The target is the lysozyme inhibitor LprI-like N-terminal domain-containing protein from Enterobacteriaceae.

Target sequence: MFFIRKKLLVILLLTAQPLFAAGIEEMLTGPESEFCQSKRSGNDDLSTYIDCLKDEESEVDKAMKAAFDRSLATVQSDDWLLPNVDYENSNSDIVKQNKEAFISNQKNWQKESAQFCELATSRISASAPLYPVLLIQCRINMKKRRIEELNYFSVE

Starting minibinder sequence: SEGWMTPEFVREYIEGMQRLNRTFRAANGLDPDGHEDMTPEQQAEFEALEQEHQDELEARFRAEWEAAQRAAQQ

Folding the sequences together gives this model.
Amino acid sequence: MFFIRKKLLVILLLTAQPLFAAGIEEMLTGPESEFCQSKRSGNDDLSTYIDCLKDEESEVDKAMKAAFDRSLATVQSDDWLLPNVDYENSNSDIVKQNKEAFISNQKNWQKESAQFCELATSRISASAPLYPVLLIQCRINMKKRRIEELNYFSVE
Amino acid sequence: SEGWMTPEFVREYIEGMQRLNRTFRAANGLDPDGHEDMTPEQQAEFEALEQEHQDELEARFRAEWEAAQRAAQQ
């Protein structure tokens, strides 16, 4: 009885919200969750759901590593570096600086993105059955955005 | 949209779990806004209620999405 009245209140609140203001929940949804949900063989088959999402995250990790390796090579390449008529002693220093900065930036991003997803799911208990699904989807979304950032490092 | 696992589903899922936690704690003599450990028996009962909330919510959003898909085919 009490839940029925609260559900009606929630429905009314949802109809009052702006159509374009979805909030943090956007970072907790995605096509990977829909795909993996469709592969469940029964109502309580959470392990298949989570394993499917871990496989999806593994593919995104491979794509992010590939983007990182390509972008790291780009920032060290002759095509990225300007002609060095006045930098004979500084080219090896610039390449080293770019390499170290790029590695450090990716490492810091990994730490910060994990913290972001912990915050994004902080309103829900880890005992909630979908908690790991929402967390993995958040990590996938963060990594997809990072791949786009890394791809800006291009000479074409 | 692409399916029934929408931001609206996630919002209602989180809000429902928060309400369930508060009401379950209060019903068992715990601070509804606290973090006191549940007994193993309380934890098992709470987890069963979490699963029930999830099952109900998934079934409703799936059915609403399927009905919307059928209506769009008319």

All structures and binding effects described here are computed predictions, not measurements.

## Mutant 1: M5F

Does M5F in the binder raise, lower, or preserve predicted binding to the target?

It lowers it, so the starting design remains the current lead. In the binder's N-terminal loop, M5 lies against target E34, Q37 and Y49, and its backbone hydrogen-bonds to E34. Phenylalanine instead meets target T29, S33, L130 and L134, and the backbone bonds from binder positions 4 and 5 to E34 disappear. The rigid ring seems to pull the loop out of place.

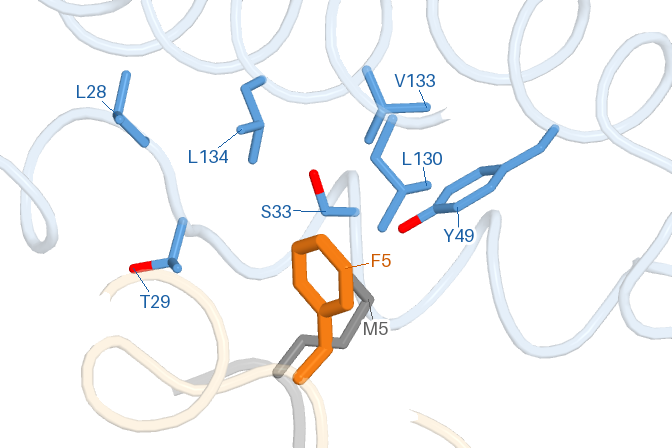
M5F, with the old side chain in gray, the new one in orange, and target residues including T29, S33, Y49 and L130 in blue. Dashes in these pictures mark polar contacts in a single prediction; the text follows the consensus of the predictions, so the two can differ.

## Mutant 2: R11L/E50F

If we make R11L/E50F, do we lose predicted affinity?

Yes, it falls sharply, and neither replacement is kept. In the current lead, R11 on helix 1 rests against target E25, while E50 on helix 2 hydrogen-bonds to target S127. The mutant cannot be placed reliably on the target. Putting hydrophobic side chains opposite polar partners is a plausible cause, but the two effects cannot be separated.

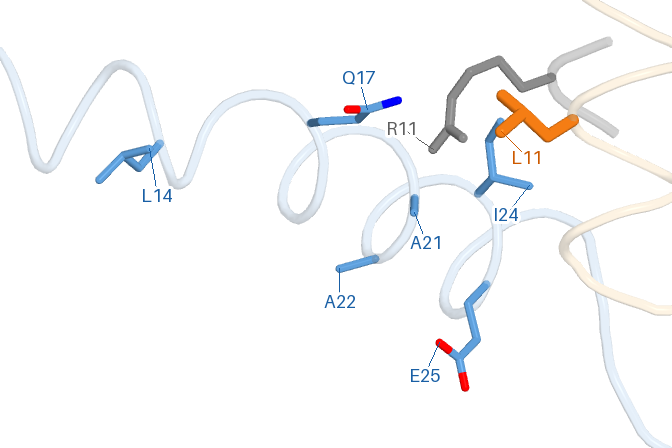
R11L, shown with target residues including A21, I24 and E25.

## Mutant 3: M17N/Q51W

Assume M17N/Q51W is introduced. Is binding predicted to drop?

No, it is predicted to rise, and this mutant becomes the current lead. On binder helix 1, N17 keeps methionine's contact with target I124, gives up A128 and adds a hydrogen bond to the S125 backbone. On helix 2, Q51 only grazes target P129, whereas tryptophan spreads across D44, L46 and P129. The gain could come from the new bond, the broader packing or both.

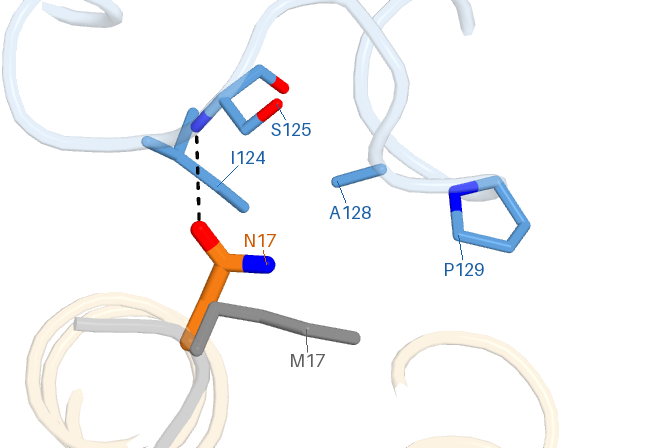
M17N beside target I124, S125, A128 and P129.

## Mutant 4: M5L

Is the M5L mutant predicted to be a stronger or weaker binder than the current lead?

Neither: it is about on par, and M5 stays. Leucine preserves the loop's backbone hydrogen bond and packing with target E34, and also touches Q37. An aliphatic side chain near methionine's size apparently fits where phenylalanine's ring does not.

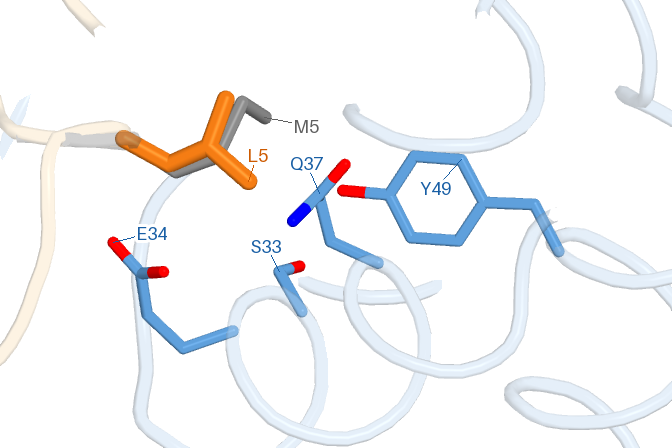
M5L with target S33, E34, Q37 and Y49.

## Mutant 5: E58N

Is E58N expected to raise, lower, or preserve binding?

It is expected to preserve it, and the current lead is unchanged. E58 on binder helix 2 forms a salt bridge with target R40, while the shorter, neutral asparagine touches target N43 instead. Either the bridge contributes little or the new contact makes up for it.

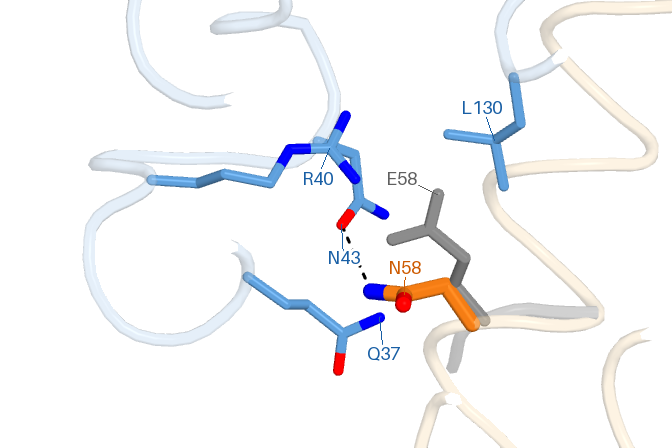
E58N with target Q37, R40, N43 and L130.

## Mutant 6: D55E

If we make D55E, does the modelled affinity fall?

No, it holds about steady, and the replacement is not adopted. D55 on binder helix 2 only brushes target N43, and the longer glutamate finds no lasting partner. Binder M5 regains contact with target Q37 and Y49, without evident benefit. Position 55 appears peripheral enough to accept either acid.

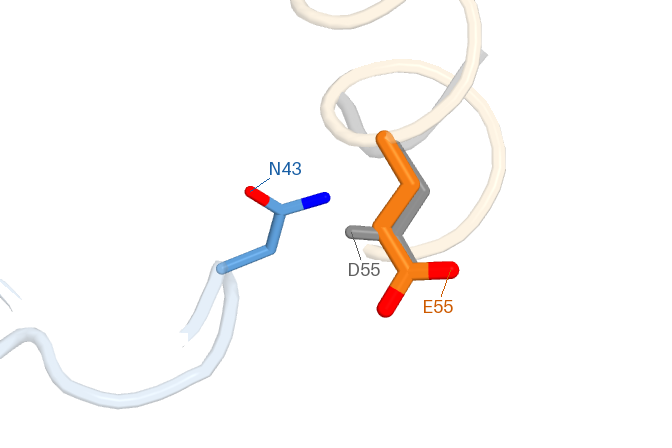
D55E near target N43.

## Mutant 7: N17R

Suppose N17R is introduced. Is binding predicted to drop?

Yes, it is predicted to drop steeply, so N17 stays. This helix 1 asparagine sits against target I124 and hydrogen-bonds to the S125 backbone. With arginine, no dependable bound arrangement emerges. Since both methionine and asparagine can be accommodated here, arginine's charge or extra length may be the obstacle.

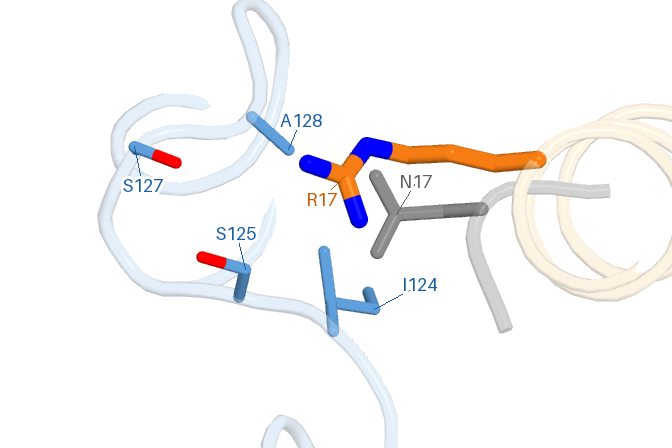
N17R with target I124, S125, S127 and A128.

## Mutant 8: G3P

Is G3P modelled as a stronger or weaker binder than the current lead?

Weaker, so glycine is retained. Either residue at this loop position makes only glancing contact with target E34. The difference appears nearby, where binder M5 loses both its packing and its backbone hydrogen bond to E34. Proline restricts the backbone and may prevent a loop shape that glycine allows.

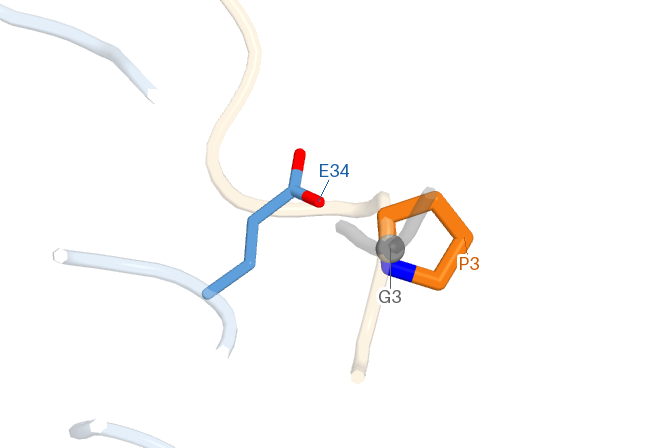
G3P near target E34.

## Mutant 9: R62Q

Does R62Q raise, lower, or preserve computed binding?

It preserves it, and the current lead keeps R62. This arginine on binder helix 2 hydrogen-bonds to target N43, whereas glutamine makes no persistent contact. The bond seems dispensable, as is common at an interface's edge, where water can satisfy the same groups.

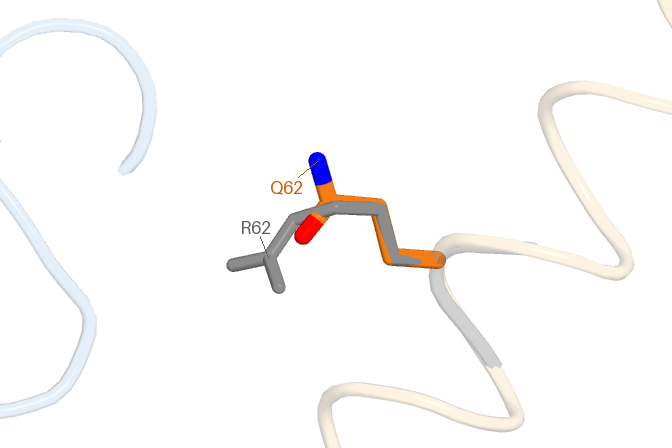
R62Q, with the old binder overlaid on the new pose and no target residue near enough to draw.

## Mutant 10: Y13K

If we make Y13K, should we expect to lose affinity?

Yes, predicted affinity falls a long way, and Y13 stays. From binder helix 1, tyrosine contacts target I124, A128, L130 and L134 and hydrogen-bonds to the L130 backbone. The lysine mutant yields no trustworthy model of the complex. A flexible, charged chain is probably a poor substitute for a ring that covers this hydrophobic patch.

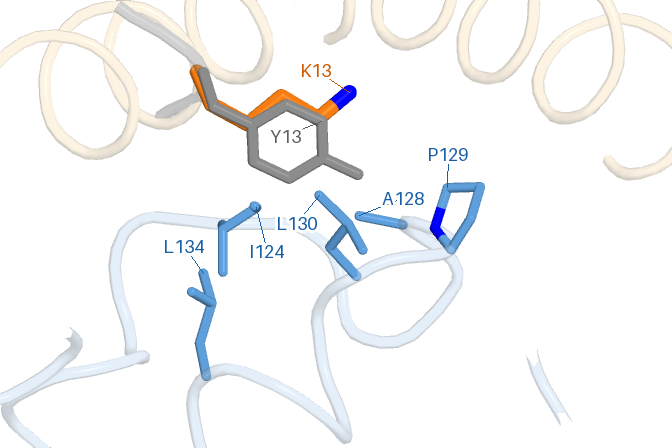
Y13K overlaid on the earlier design's pose, with target I124, A128, P129, L130 and L134.

## Mutant 11: F46N/E47D

Assume we introduce F46N/E47D. Is binding predicted to drop?

Yes, a large drop is predicted, and both replacements are discarded. On binder helix 2, F46 skims target S125 and S127, and E47 leans on S127. Neither new residue holds a contact. Binder N17 also loses its bond to target S125, while binder Y13 and E50 lose packing against A128 and S127, respectively. Together, the smaller side chains may loosen the fit around this target loop.

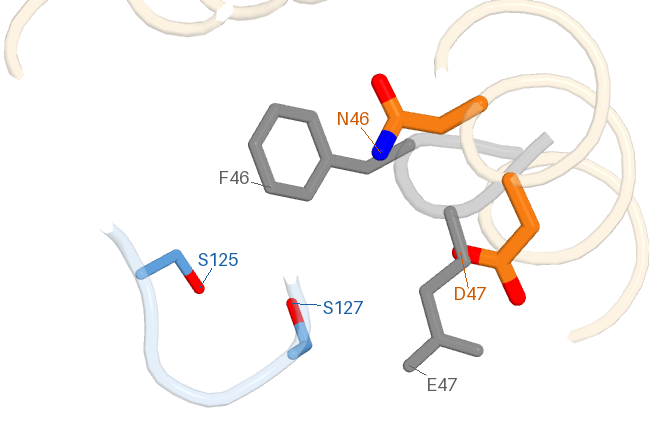
F46N/E47D with target S125 and S127.

## Mutant 12: E8D

Is E8D expected to bind more strongly or more weakly than the current lead?

Neither: the two are roughly level, and E8 is retained. At this helix 1 position, neither acid keeps in touch with the target, which probably explains why shortening it matters little. A hydrogen bond appears between binder D55 and target N43 but brings no clear advantage.

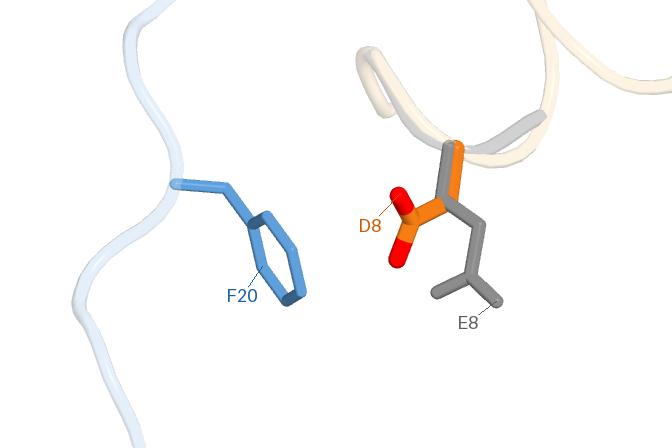
E8D with target F20.

## Mutant 13: W51M/R62K

Does W51M/R62K raise, lower, or preserve predicted binding?

It lowers it greatly, and the current lead stands. On binder helix 2, methionine keeps tryptophan's contacts with target D44 and P129 but trades L46 for N43. Lysine loses R62's bond to target N43, and binder E50 loses its S125 bond and S127 packing. Because R62Q is tolerated, removing the broad tryptophan ring is the likelier cause, although neither replacement is tested alone.

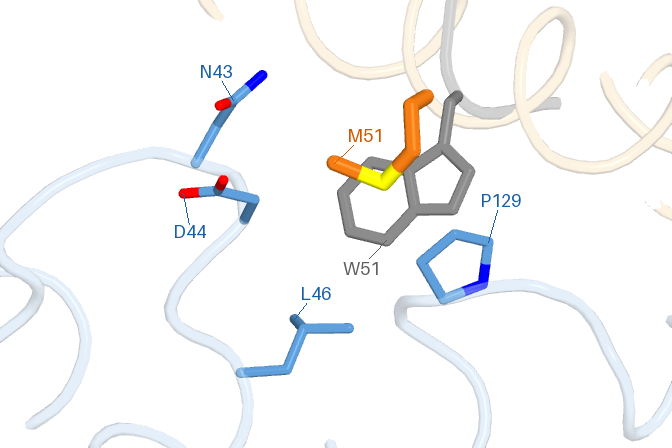
W51M with target N43, D44, L46 and P129.

## Mutant 14: F9W

If we make F9W, do we lose computed affinity?

Yes, it falls, so F9 stays. Both rings reach target L130 from binder helix 1. With tryptophan, however, binder Y13 loses contact with target A128, and binder Q54 with target P129. The larger ring finds no additional partner and may nudge its neighbors away from theirs.

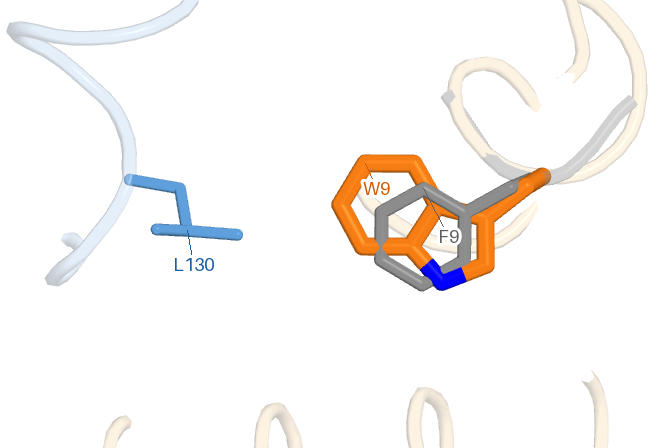
F9W beside target L130.

## Mutant 15: E58L

Suppose we introduce E58L. Is binding predicted to drop?

No, it is predicted to stay level, and E58 is carried forward. Leucine on binder helix 2 exchanges the salt bridge to target R40 for packing against Q37 and N43, while binder Q54 picks up a hydrogen bond to R40. Taken with E58N, this suggests that position 58 does not need a negative charge.

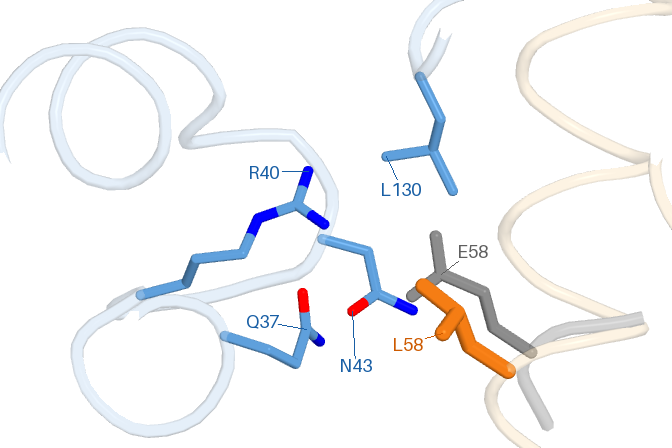
E58L with target Q37, R40, N43 and L130.

## Mutant 16: Q54F

Is the Q54F mutant predicted to be a stronger or weaker binder than the current lead?

Stronger, and it takes over as the current lead. Phenylalanine on binder helix 2 keeps glutamine's contacts with target P129 and L130 and adds L46. These nonpolar partners probably suit an aromatic ring better than an amide. Elsewhere, binder M5 gains contact with target Q37, Y49 and L130, while binder W51 loses target D44.

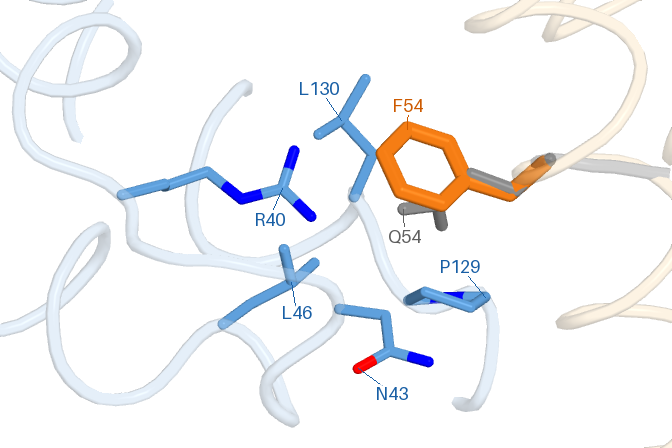
Q54F with target R40, N43, L46, P129 and L130.

## Mutant 17: P7I/E50D

Does P7I/E50D raise, lower, or preserve modelled binding?

It lowers it substantially, and neither replacement is kept. On binder helix 1, isoleucine retains proline's contacts with target E25 and E26 but loses T29, and nearby binder M5 changes partners. On helix 2, aspartate touches only target P129, giving up E50's hydrogen bonds to S125 and S127. It may be too short to reach those serines, though P7I could also contribute to the loss.

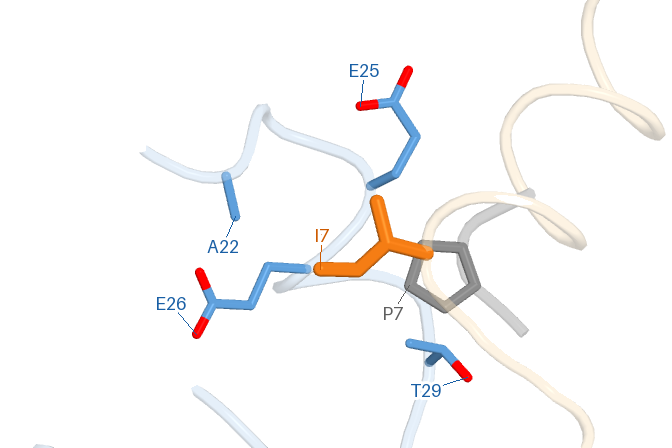
P7I with target A22, E25, E26 and T29.

## Mutant 18: I14M

If we make I14M, do we lose predicted affinity?

No, we gain it, and this mutant becomes the current lead. I14 on binder helix 1 contacts target R123 and I124. Methionine leaves R123, keeps I124 and reaches L28 and L134. Its longer, unbranched chain seems to settle further into the hydrophobic surface between the target's helices.

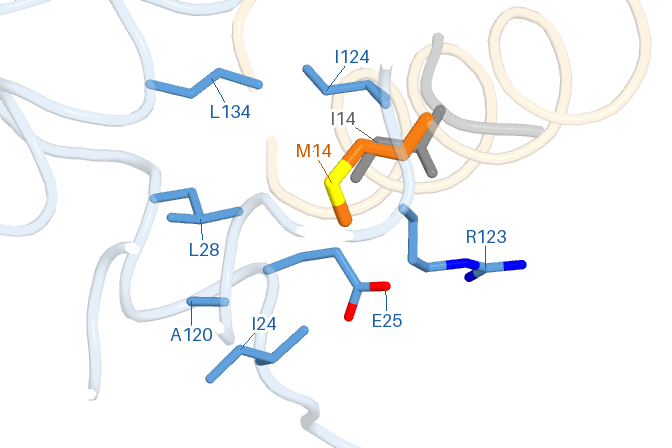
I14M with target residues including L28, R123, I124 and L134.

## What the target wants

The best design overall carries M17N/Q51W, Q54F and I14M, and is predicted to bind far better than the starting design, with a confidently modelled interface.

Final sequence: SEGWMTPEFVREYMEGNQRLNRTFRAANGLDPDGHEDMTPEQQAEFEALEWEHFDELEARFRAEWEAAQRAAQQ

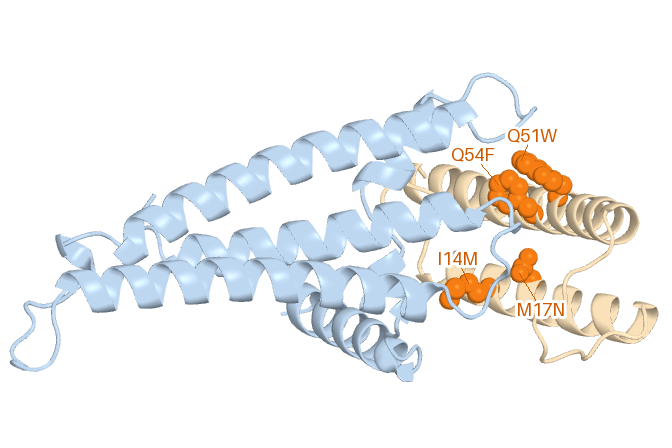
The final complex, with the target in pale blue, the binder in pale orange and side chains that differ from the start as orange spheres.

The predictions favor hydrophobic coverage of target L28, L46, I124, P129, L130 and L134. Binder helix 1 supplies F9, V10, a flexible M14 and Y13, which also hydrogen-bonds to the target backbone. Helix 2 supplies the aromatic F54 and W51, though the evidence for W51 comes only from paired replacements.

Around target S125 and S127, they favor polar side chains with suitable reach, namely binder N17 and E50, supported by F46 and E47. Much of this evidence also comes from pairs. Near target E34, they favor a binder loop with glycine at position 3 and methionine or leucine at 5. Binder P7 and R11, facing target E25, are prudent to keep, although neither is tested alone.

Binder positions 8, 55, 58 and 62 tolerate the single replacements tried. The predictions argue against larger rings at 5 and 9, proline at 3, long positively charged side chains at 13 and 17, and changes that strip hydrogen bonds from target S125 and S127.